# Reading an antibody interface on an Aeromonas DUF3846 protein

Our starting design was an antibody Fv, placed against a DUF3846 domain-containing protein from Aeromonas. All the structures and binding outcomes I describe are computational predictions, not measurements.

Target sequence: MRLFMKFSVQSLDVPVLMEDMVLMDPKRDRLSQLQSAVDDLIAVLHYGDGWALLMGDNAIGVYPSWRVPQDSKLFKFMPEHTYISGFPVCTGPVLLVHDDGTNFGGFTEAQLMKLLRS

Starting heavy and light chains, each numbered sequentially: VH: QVQLQQSGPGLVKPSQTLSLTCTVAGGSISVGSRAWSWIRQPAGKGLEWIGRIFYRGRTNYNPSLKSRVTISVDTSKNQFSLRLSSVTAEDTAVYYCARLDRHSSPSLAGMDVWGKGTTVTVSS VL: AIRMTQSPSSLSASVGDRVTITCQASQDIVASLNWYQQKPGKAPKLLIYVAEKLETGVPSRFSGSGFGTDFTFTISSLQPEDIATYYCQQYNGTTVTFGQGTKLEIK

Structure prediction before any mutation:
């Protein structure tokens, strides 16, 4: 079973970060699944060591920006170029994905737990 | 270097549709720039955003104008356009087009290139 | 819609003075704020984007700061060519709103 994570915020007034584990269906097109998750084309926010943070290519003007909570799973992965005035900032949904050699074919829970502990 | 060239009539009668066009010179409207925007400014007053159209056709409009505004792109002419229906004297203003650029990041945006403006008067 | 309240509406200062203009959003816009300069008869010019980043070619005497609802634009040492009206502009979400503007004059 292969997964990716989706992080999203629904409201500007009381932003609550949603953290969703999403099943990557191996029988469906990988890119179309990721595009559906962000409701857009994909832009790469960060890529390293087979792990990537992705967002919608046109998220500005569709979604609000939000501050990544310090206690979230996402916080430790935020690259320095996303920091504004000392805080990591995202716009719209963000995906944490893994490239298993199949163009972001997804990760297992064991791989994610290993990444989170490092 | 990209320049925006504005065209359209400067005088429009009440109840008619104001139609303005902005031509992209020195670059392509289809290049991955974020959005193409319209802004207006009544004489002696501040700036009011009208709306924008994103590279792939999605639009955002000022809620106060939304029922009367259409922004469109013609890639074959390298142009984007504003239509504002049912105009009144309150629509008299200088109208600007502008490019919204992400400036190297999907989370960053500013209107970095502006047209010179078109003075539009709504009068009988 | 997100309202932007800019202060002051006008000000006069001497060459060499430090000038501060503030902008307050009616709700949290994080850092989705730009600053523009508009000289009489001209289109606006982008100076600062994302609250704090300087647009290419803009002199370093211009700066911005702020996060959330309260934003500040500063000219560290006012020059004669800085006579203009200055606007803040939010872009968080699907709408864009400008502040009402600050007219800056030299004494």
């Amino acid at each position: 079973m292969r997964l990716f994570m989706k992080f999203s915020v629904q409201s500007l007034d009381v932003p609550v970060l949603m953290e969703d584990m999403v099943l990557m269906d191996p029988k469906r097109d990988r890119l179309s699944q990721l595009q559906s998750a962000v409701d857009d084309l994909i832009a790469v926010l960060h890529y390293g060591d087979g792990w990537a943070l992705l967002m919608g290519d046109n998220a500005i003007g569709v979604y609000p920006s939000w501050r990544v909570p310090q206690d979230s799973k996402l916080f430790k992965f935020m690259p320095e170029h996303t920091y504004i005035s000392g805080f990591p900032v995202c716009t719209g949904p963000v995906l944490l994905v893994h490239d298993d050699g199949t163009n972001f074919g997804g990760f297992t829970e064991a791989q994610l737990m290993k990444l989170l502990r490092s | 270097q990209v320049q925006l060239q504005q065209s359209g009539p400067g005088l429009v009668k009440p109840s008619q549709t104001l139609s303005l066009t902005c031509t992209v010179a020195g670059g392509s409207i289809s290049v991955g720039s974020r959005a193409w925007s319209w802004i207006r400014q009544p004489a002696g007053k501040g700036l009011e955003w009208i709306g924008r159209i994103f590279y792939r056709g999605r639009t955002n409009y000022n809620p106060s104008l939304k029922s009367r505004v259409t922004i469109s792109v013609d890639t074959s002419k390298n142009q984007f356009s504003l239509r504002l229906s049912s105009v009144t004297a309150e629509d008299t203003a200088v109208y600007y087009c502008a490019r919204l650029d992400r400036h190297s990041s999907p989370s960053l945006a500013g209107m970095d290139v502006w047209g010179k403006g078109t003075t539009v008067t709504v009068s009988s | 819609a997100i309202r932007m309240t800019q202060s002051p509406s006008s000000l006069s200062a001497s060459v060499g003075d430090r000038v501060t203009i503030t902008c307050q959003a009616s709700q949290d816009i994080v850092a989705s704020l730009n600053w523009y300069q508009q000289k009489p008869g001209k289109a606006p010019k982008l100076l600062i984007y994302v609250a704090e980043k300087l647009e290419t070619g803009v002199p370093s005497r211009f700066s911005g700061s702020g996060f959330g609802t309260d934003f500040t634009f500063t000219i560290s040492s006012l020059q004669p060519e800085d006579i203009a009206t200055y606007y803040c502009q939010q872009y968080n979400g699907t709408t864009v709103t400008f502040g009402q503007g600050t007219k800056l004059e030299i004494k």

The heavy chain lay along a target loop, with heavy-chain Arg102 forming a salt bridge to Asp57 and CDR-H2 resting against Gly61 and Val62. Both chains reached the target's Ile60, and the light chain continued across Ser65, Ile84 and Val89. Each mutant was compared with the template, the leading design at that moment.

## The Ile60 loop and its neighboring strands

We began with heavy-chain p.Ala109Glu, where the alanine had nestled against the target's Ile60. The calculation strongly disfavored it and yielded no reliable pose. A long, charged side chain probably fitted poorly in a spot where a methyl group had met a hydrophobic surface.

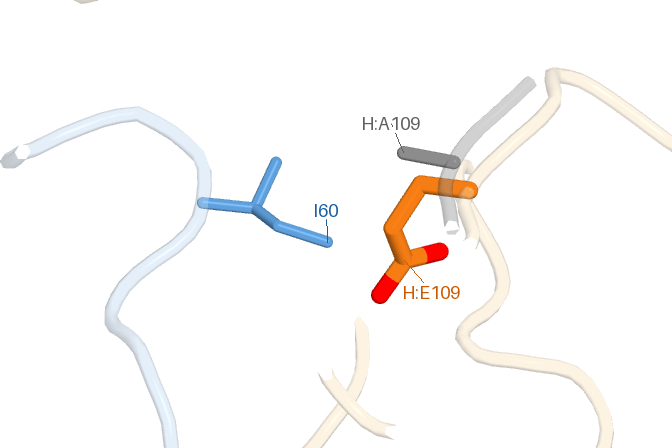
Heavy-chain p.Ala109Glu beside Ile60, with the old side chain gray, the new one orange and target residues blue. Each close-up shows one of several predicted models, with close polar atoms joined by dashes; the text follows the consensus of the predictions, so the two can differ.

Next came light-chain p.Thr94Lys, at a threonine that only grazed the target's Gly61 and Val62. It scored level with the template and was not kept. Lysine merely brushed Val62, and the contacts gained and lost elsewhere may have canceled out.

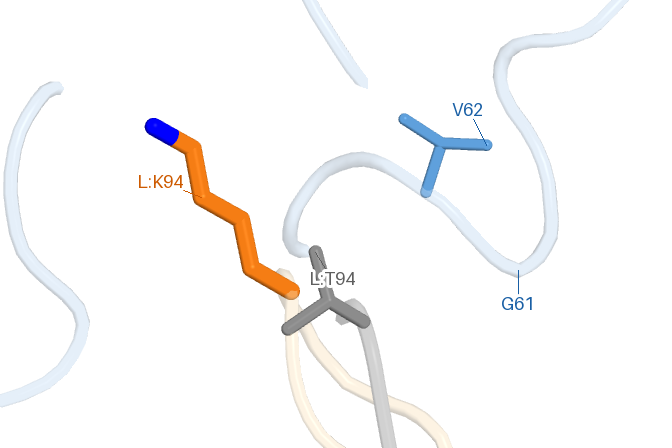
Light-chain p.Thr94Lys near target Gly61 and Val62.

Light-chain p.Val30Arg replaced a valine lying against the target's Ser65 and Val89. This mutant underperformed badly in silico. No dependable pose emerged, suggesting that this patch suited a compact hydrophobic group better than a long cation.

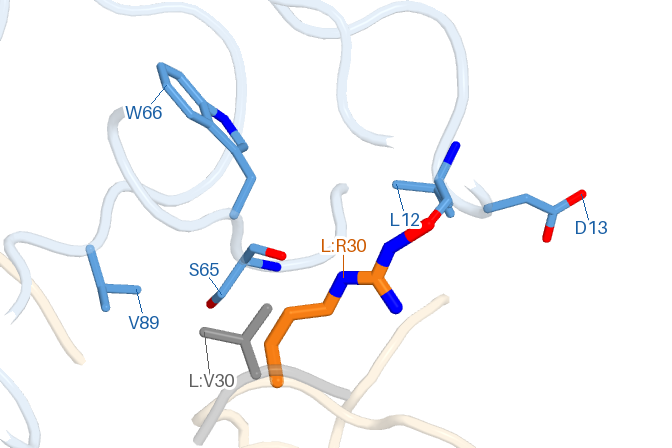
Light-chain p.Val30Arg among target Leu12, Asp13, Ser65, Trp66 and Val89.

Heavy-chain p.Ala109Gly was then paired with light-chain p.Asn92Tyr. The alanine had touched the target's Ile60, while the asparagine had met Pro64 and hydrogen-bonded to the Ser65 backbone. The pair was predicted to be harmless but no help, so the template stayed. Glycine lost the Ile60 contact, and tyrosine spread over Leu12, Pro64 and Ser65 without the hydrogen bond. The added surface perhaps offset those losses.

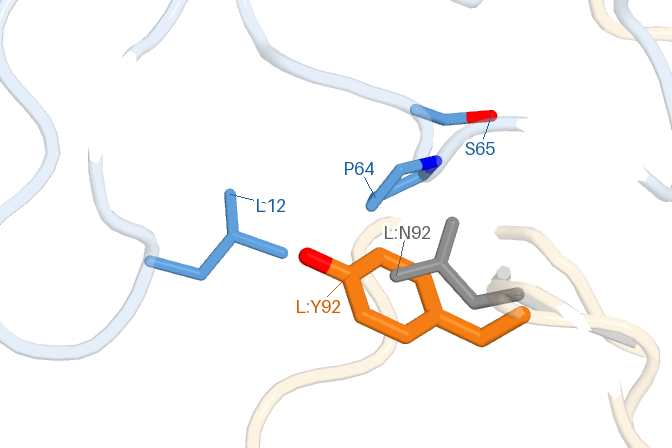
Light-chain p.Asn92Tyr with target Leu12, Pro64 and Ser65.

Heavy-chain p.Gly32Ser added a hydroxyl where glycine had made no lasting contact. The calculation was indifferent, and the mutation was dropped. Serine did hydrogen-bond to the target's Asp57, but such a bond may gain little over those both groups can make with water.

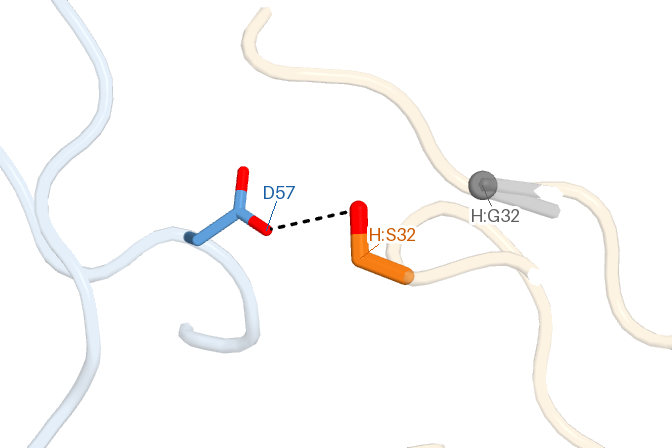
Heavy-chain p.Gly32Ser beside target Asp57.

Heavy-chain p.Arg58Thr came together with light-chain p.Thr94Tyr. The arginine had leaned on the target's Val62, and the threonine had skimmed Gly61 and Val62. This mutant scored below the template. The shortened residue lost touch, tyrosine covered Val62, Tyr63 and Pro64, and the pose moved. CDR-H3 gave up its Asp57 salt bridge and contacts with Met55 and Ile60, which may have outweighed the new packing. Either mutation could have been responsible.

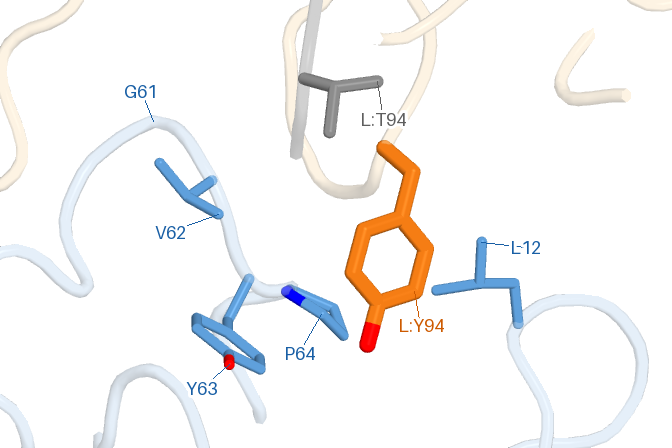
Light-chain p.Thr94Tyr with target Leu12, Gly61, Val62, Tyr63 and Pro64.

## CDR-H3 and the stretch from Met55 to Val62

Heavy-chain p.His103Arg was combined with heavy-chain p.Ala109Gly. The histidine had held no consistent contact, and the alanine had sat against the target's Ile60. The pair outperformed the starting design in silico and became the template.

Arg103 only brushed Asp57, Asn58 and Ile60, and Gly109 stayed lightly in touch with Ile60. Elsewhere, heavy-chain Arg52 hydrogen-bonded to the Gly61 backbone and heavy-chain Phe54 reached Val62, while the Asp57 salt bridge was among the losses. The benefit may have come from the loops resettling, though neither mutation could be credited alone.

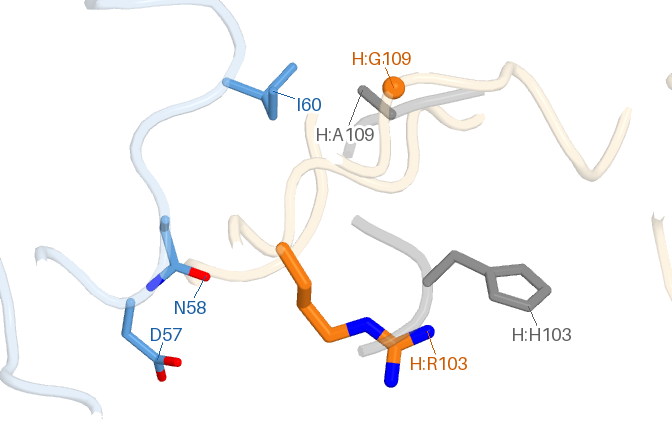
Heavy-chain p.His103Arg and p.Ala109Gly near target Asp57, Asn58 and Ile60, with the old binder laid onto the new pose.

The next mutant carried heavy-chain p.Phe54Tyr and p.Ser104Arg. The phenylalanine had rested on the target's Val62. The serine had touched Met55 and hydrogen-bonded to the backbone of Gly56, Asp57 and Ala59. The combination was predicted to be very harmful, and no trustworthy pose was found. Arginine plausibly could not fit where a small hydroxyl had tucked into the loop, although the tyrosine may also have contributed.

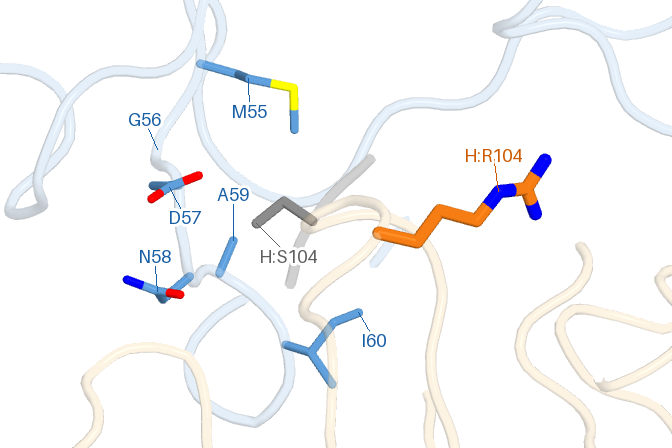
Heavy-chain p.Ser104Arg against target Met55 through Ile60, with the mutant laid onto the earlier design's pose.

Heavy-chain p.Leu100Glu changed a leucine in glancing contact with the target's Ile60. The calculation favored it, and it joined the template. Glutamate made no persistent target contact, while heavy-chain Arg52 lost its hold on Gly61 and light-chain Asn92 its packing against Pro64. The contacts did not explain this gain.

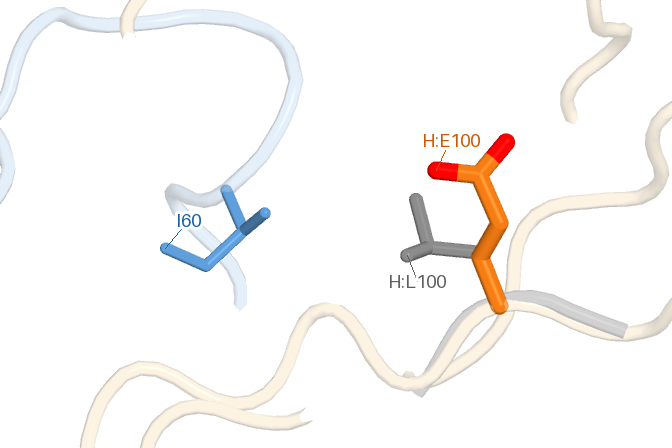
Heavy-chain p.Leu100Glu near target Ile60.

## The light-chain loops beside Val62 and Ser65

Light-chain p.Ser32Arg lengthened a residue that by then only skimmed the target's Ser65. It scored about even with the template and was left behind. Arginine lay against Ile60 and Ser65 and hydrogen-bonded to Ser65 and Thr91, but light-chain Glu52 lost a hydrogen bond to Ser85. That loss, and the cost of ordering a flexible side chain, may have absorbed the gain.

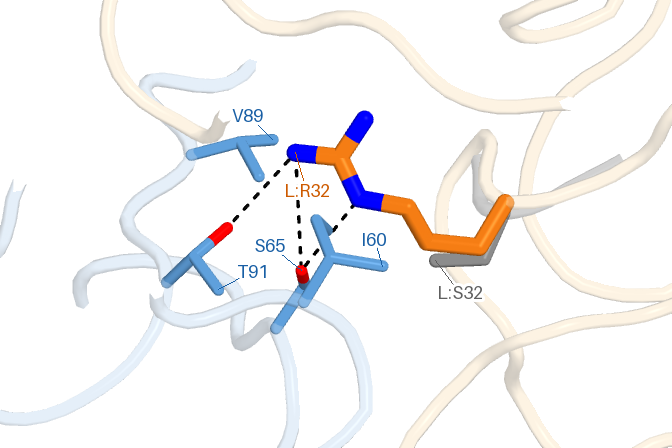
Light-chain p.Ser32Arg among target Ile60, Ser65, Val89 and Thr91.

Light-chain p.Thr94Ser removed a methyl group from a threonine that had now settled against the target's Val62. The mutant scored far below the template. Serine only grazed Gly61 and Val62, and heavy-chain Phe54 lost contact with Gly61. The methyl probably supplied useful packing in this pose. Lysine had been tolerated earlier, when the position was only loosely engaged.

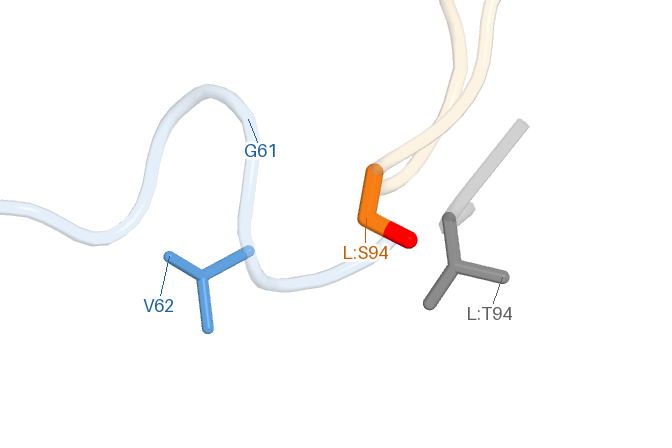
Light-chain p.Thr94Ser near target Gly61 and Val62.

## The heavy-chain and light-chain residues around Ile60

Heavy-chain p.Asp101Glu and p.Arg103Ala altered lightly engaged residues: the aspartate had brushed the target's Ile60, and the arginine Asp57, Asn58 and Ile60. Their predicted effect was neutral, and the template stood. Glutamate lost contact and alanine just reached Ile60. CDR-H3 lost backbone hydrogen bonds to Asp57 and Ile60 but gained a hydrogen bond to Thr91. Arginine at 103 thus appeared dispensable, at least in this pairing.

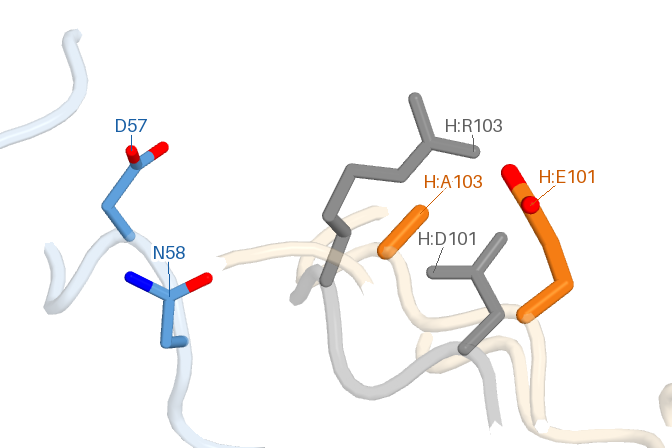
Heavy-chain p.Arg103Ala and p.Asp101Glu near target Asp57 and Asn58.

Heavy-chain p.Arg52Gln was tried with heavy-chain p.Arg103Ser. Arg52 had been in faint contact with the target's Gly61, and Arg103 with Asp57, Asn58 and Ile60. The calculation came down heavily against the pair. Neither replacement kept a target contact, heavy-chain Arg102 left Asn58, and heavy-chain Phe54 left Val62. Since alanine had been tolerated at 103, I would suspect position 52, but the mutations were never separated.

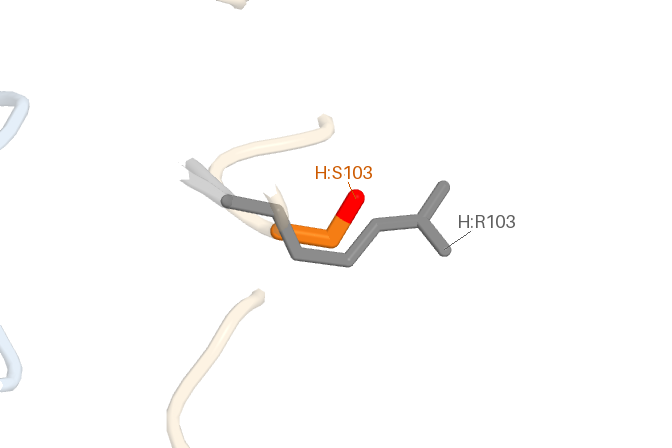
Heavy-chain p.Arg103Ser, with the old binder laid onto the new pose and no target residue near enough to draw.

Heavy-chain p.Leu108Tyr was paired with light-chain p.Tyr91Phe. The leucine had grazed the target's Ile60, and the tyrosine had pressed against it. The pair was predicted to be helpful and became the template. Each new ring kept its predecessor's degree of contact, while heavy-chain Ser104 gained packing against Ala59 and Thr91 and heavy-chain Ser105 left Met55. Shedding a hydroxyl beside isoleucine may have helped, as may a subtle reseating of CDR-H3, but the two mutations' shares remained unknown.

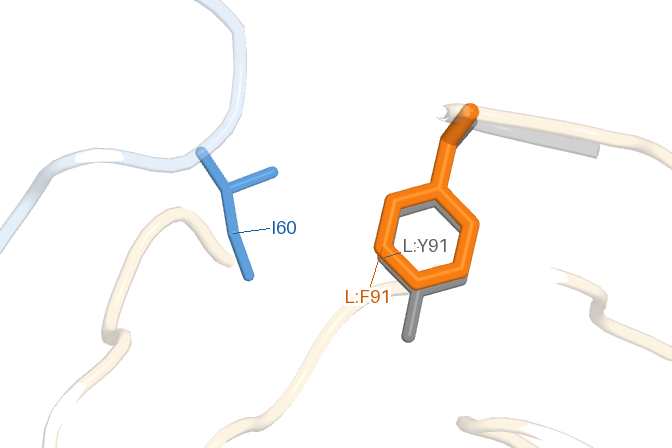
Light-chain p.Tyr91Phe beside target Ile60.

## The interface as a whole

That mutant was the best overall, scoring far above the start with a confidently modelled interface. It carried heavy-chain p.Leu100Glu, p.His103Arg, p.Leu108Tyr and p.Ala109Gly, plus light-chain p.Tyr91Phe.

Final sequences: VH: QVQLQQSGPGLVKPSQTLSLTCTVAGGSISVGSRAWSWIRQPAGKGLEWIGRIFYRGRTNYNPSLKSRVTISVDTSKNQFSLRLSSVTAEDTAVYYCAREDRRSSPSYGGMDVWGKGTTVTVSS VL: AIRMTQSPSSLSASVGDRVTITCQASQDIVASLNWYQQKPGKAPKLLIYVAEKLETGVPSRFSGSGFGTDFTFTISSLQPEDIATYYCQQFNGTTVTFGQGTKLEIK

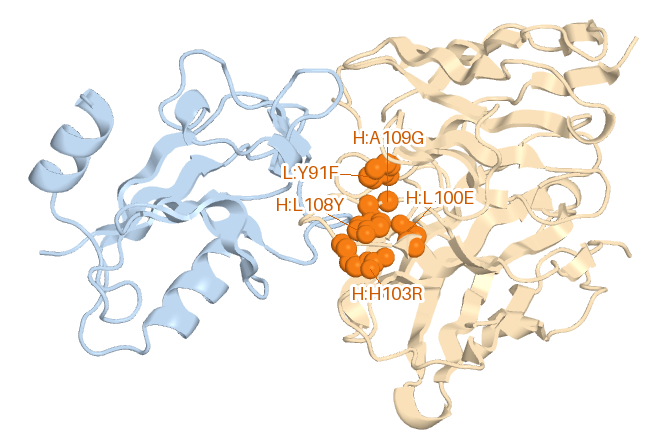
The final complex, with the target pale blue, the binder pale orange and side chains differing from the start as orange spheres.

So what did the predictions favor? The target's Gly56–Ile60 backbone was served by hydrogen bonds from heavy-chain Arg102 and the small, polar heavy-chain Ser104. Ile60 suited a nonpolar ring at light-chain 91, with little bulk at heavy-chain 109. Val62 was covered by heavy-chain Phe54 and Arg58 and by light-chain Thr94, whose methyl appeared to matter.

Further along, the favored design placed compact light-chain Val30 against Trp66 and Val89, and aromatic light-chain Phe67 against Arg67, Phe87 and Val89. Polar partners completed the site: light-chain Asn92 for the Ser65 backbone, light-chain Glu52 for Ser85 and light-chain Asp28 for Arg67.

The predictions argued against long, charged side chains at heavy-chain 109 and light-chain 30, and against trimming light-chain 94 to serine. More tentatively, they discouraged enlarging heavy-chain Ser104 or replacing heavy-chain Arg52. Extra hydrogen bonds alone brought no predicted reward; the favored mutants kept the close-fitting residues small and changed those around them.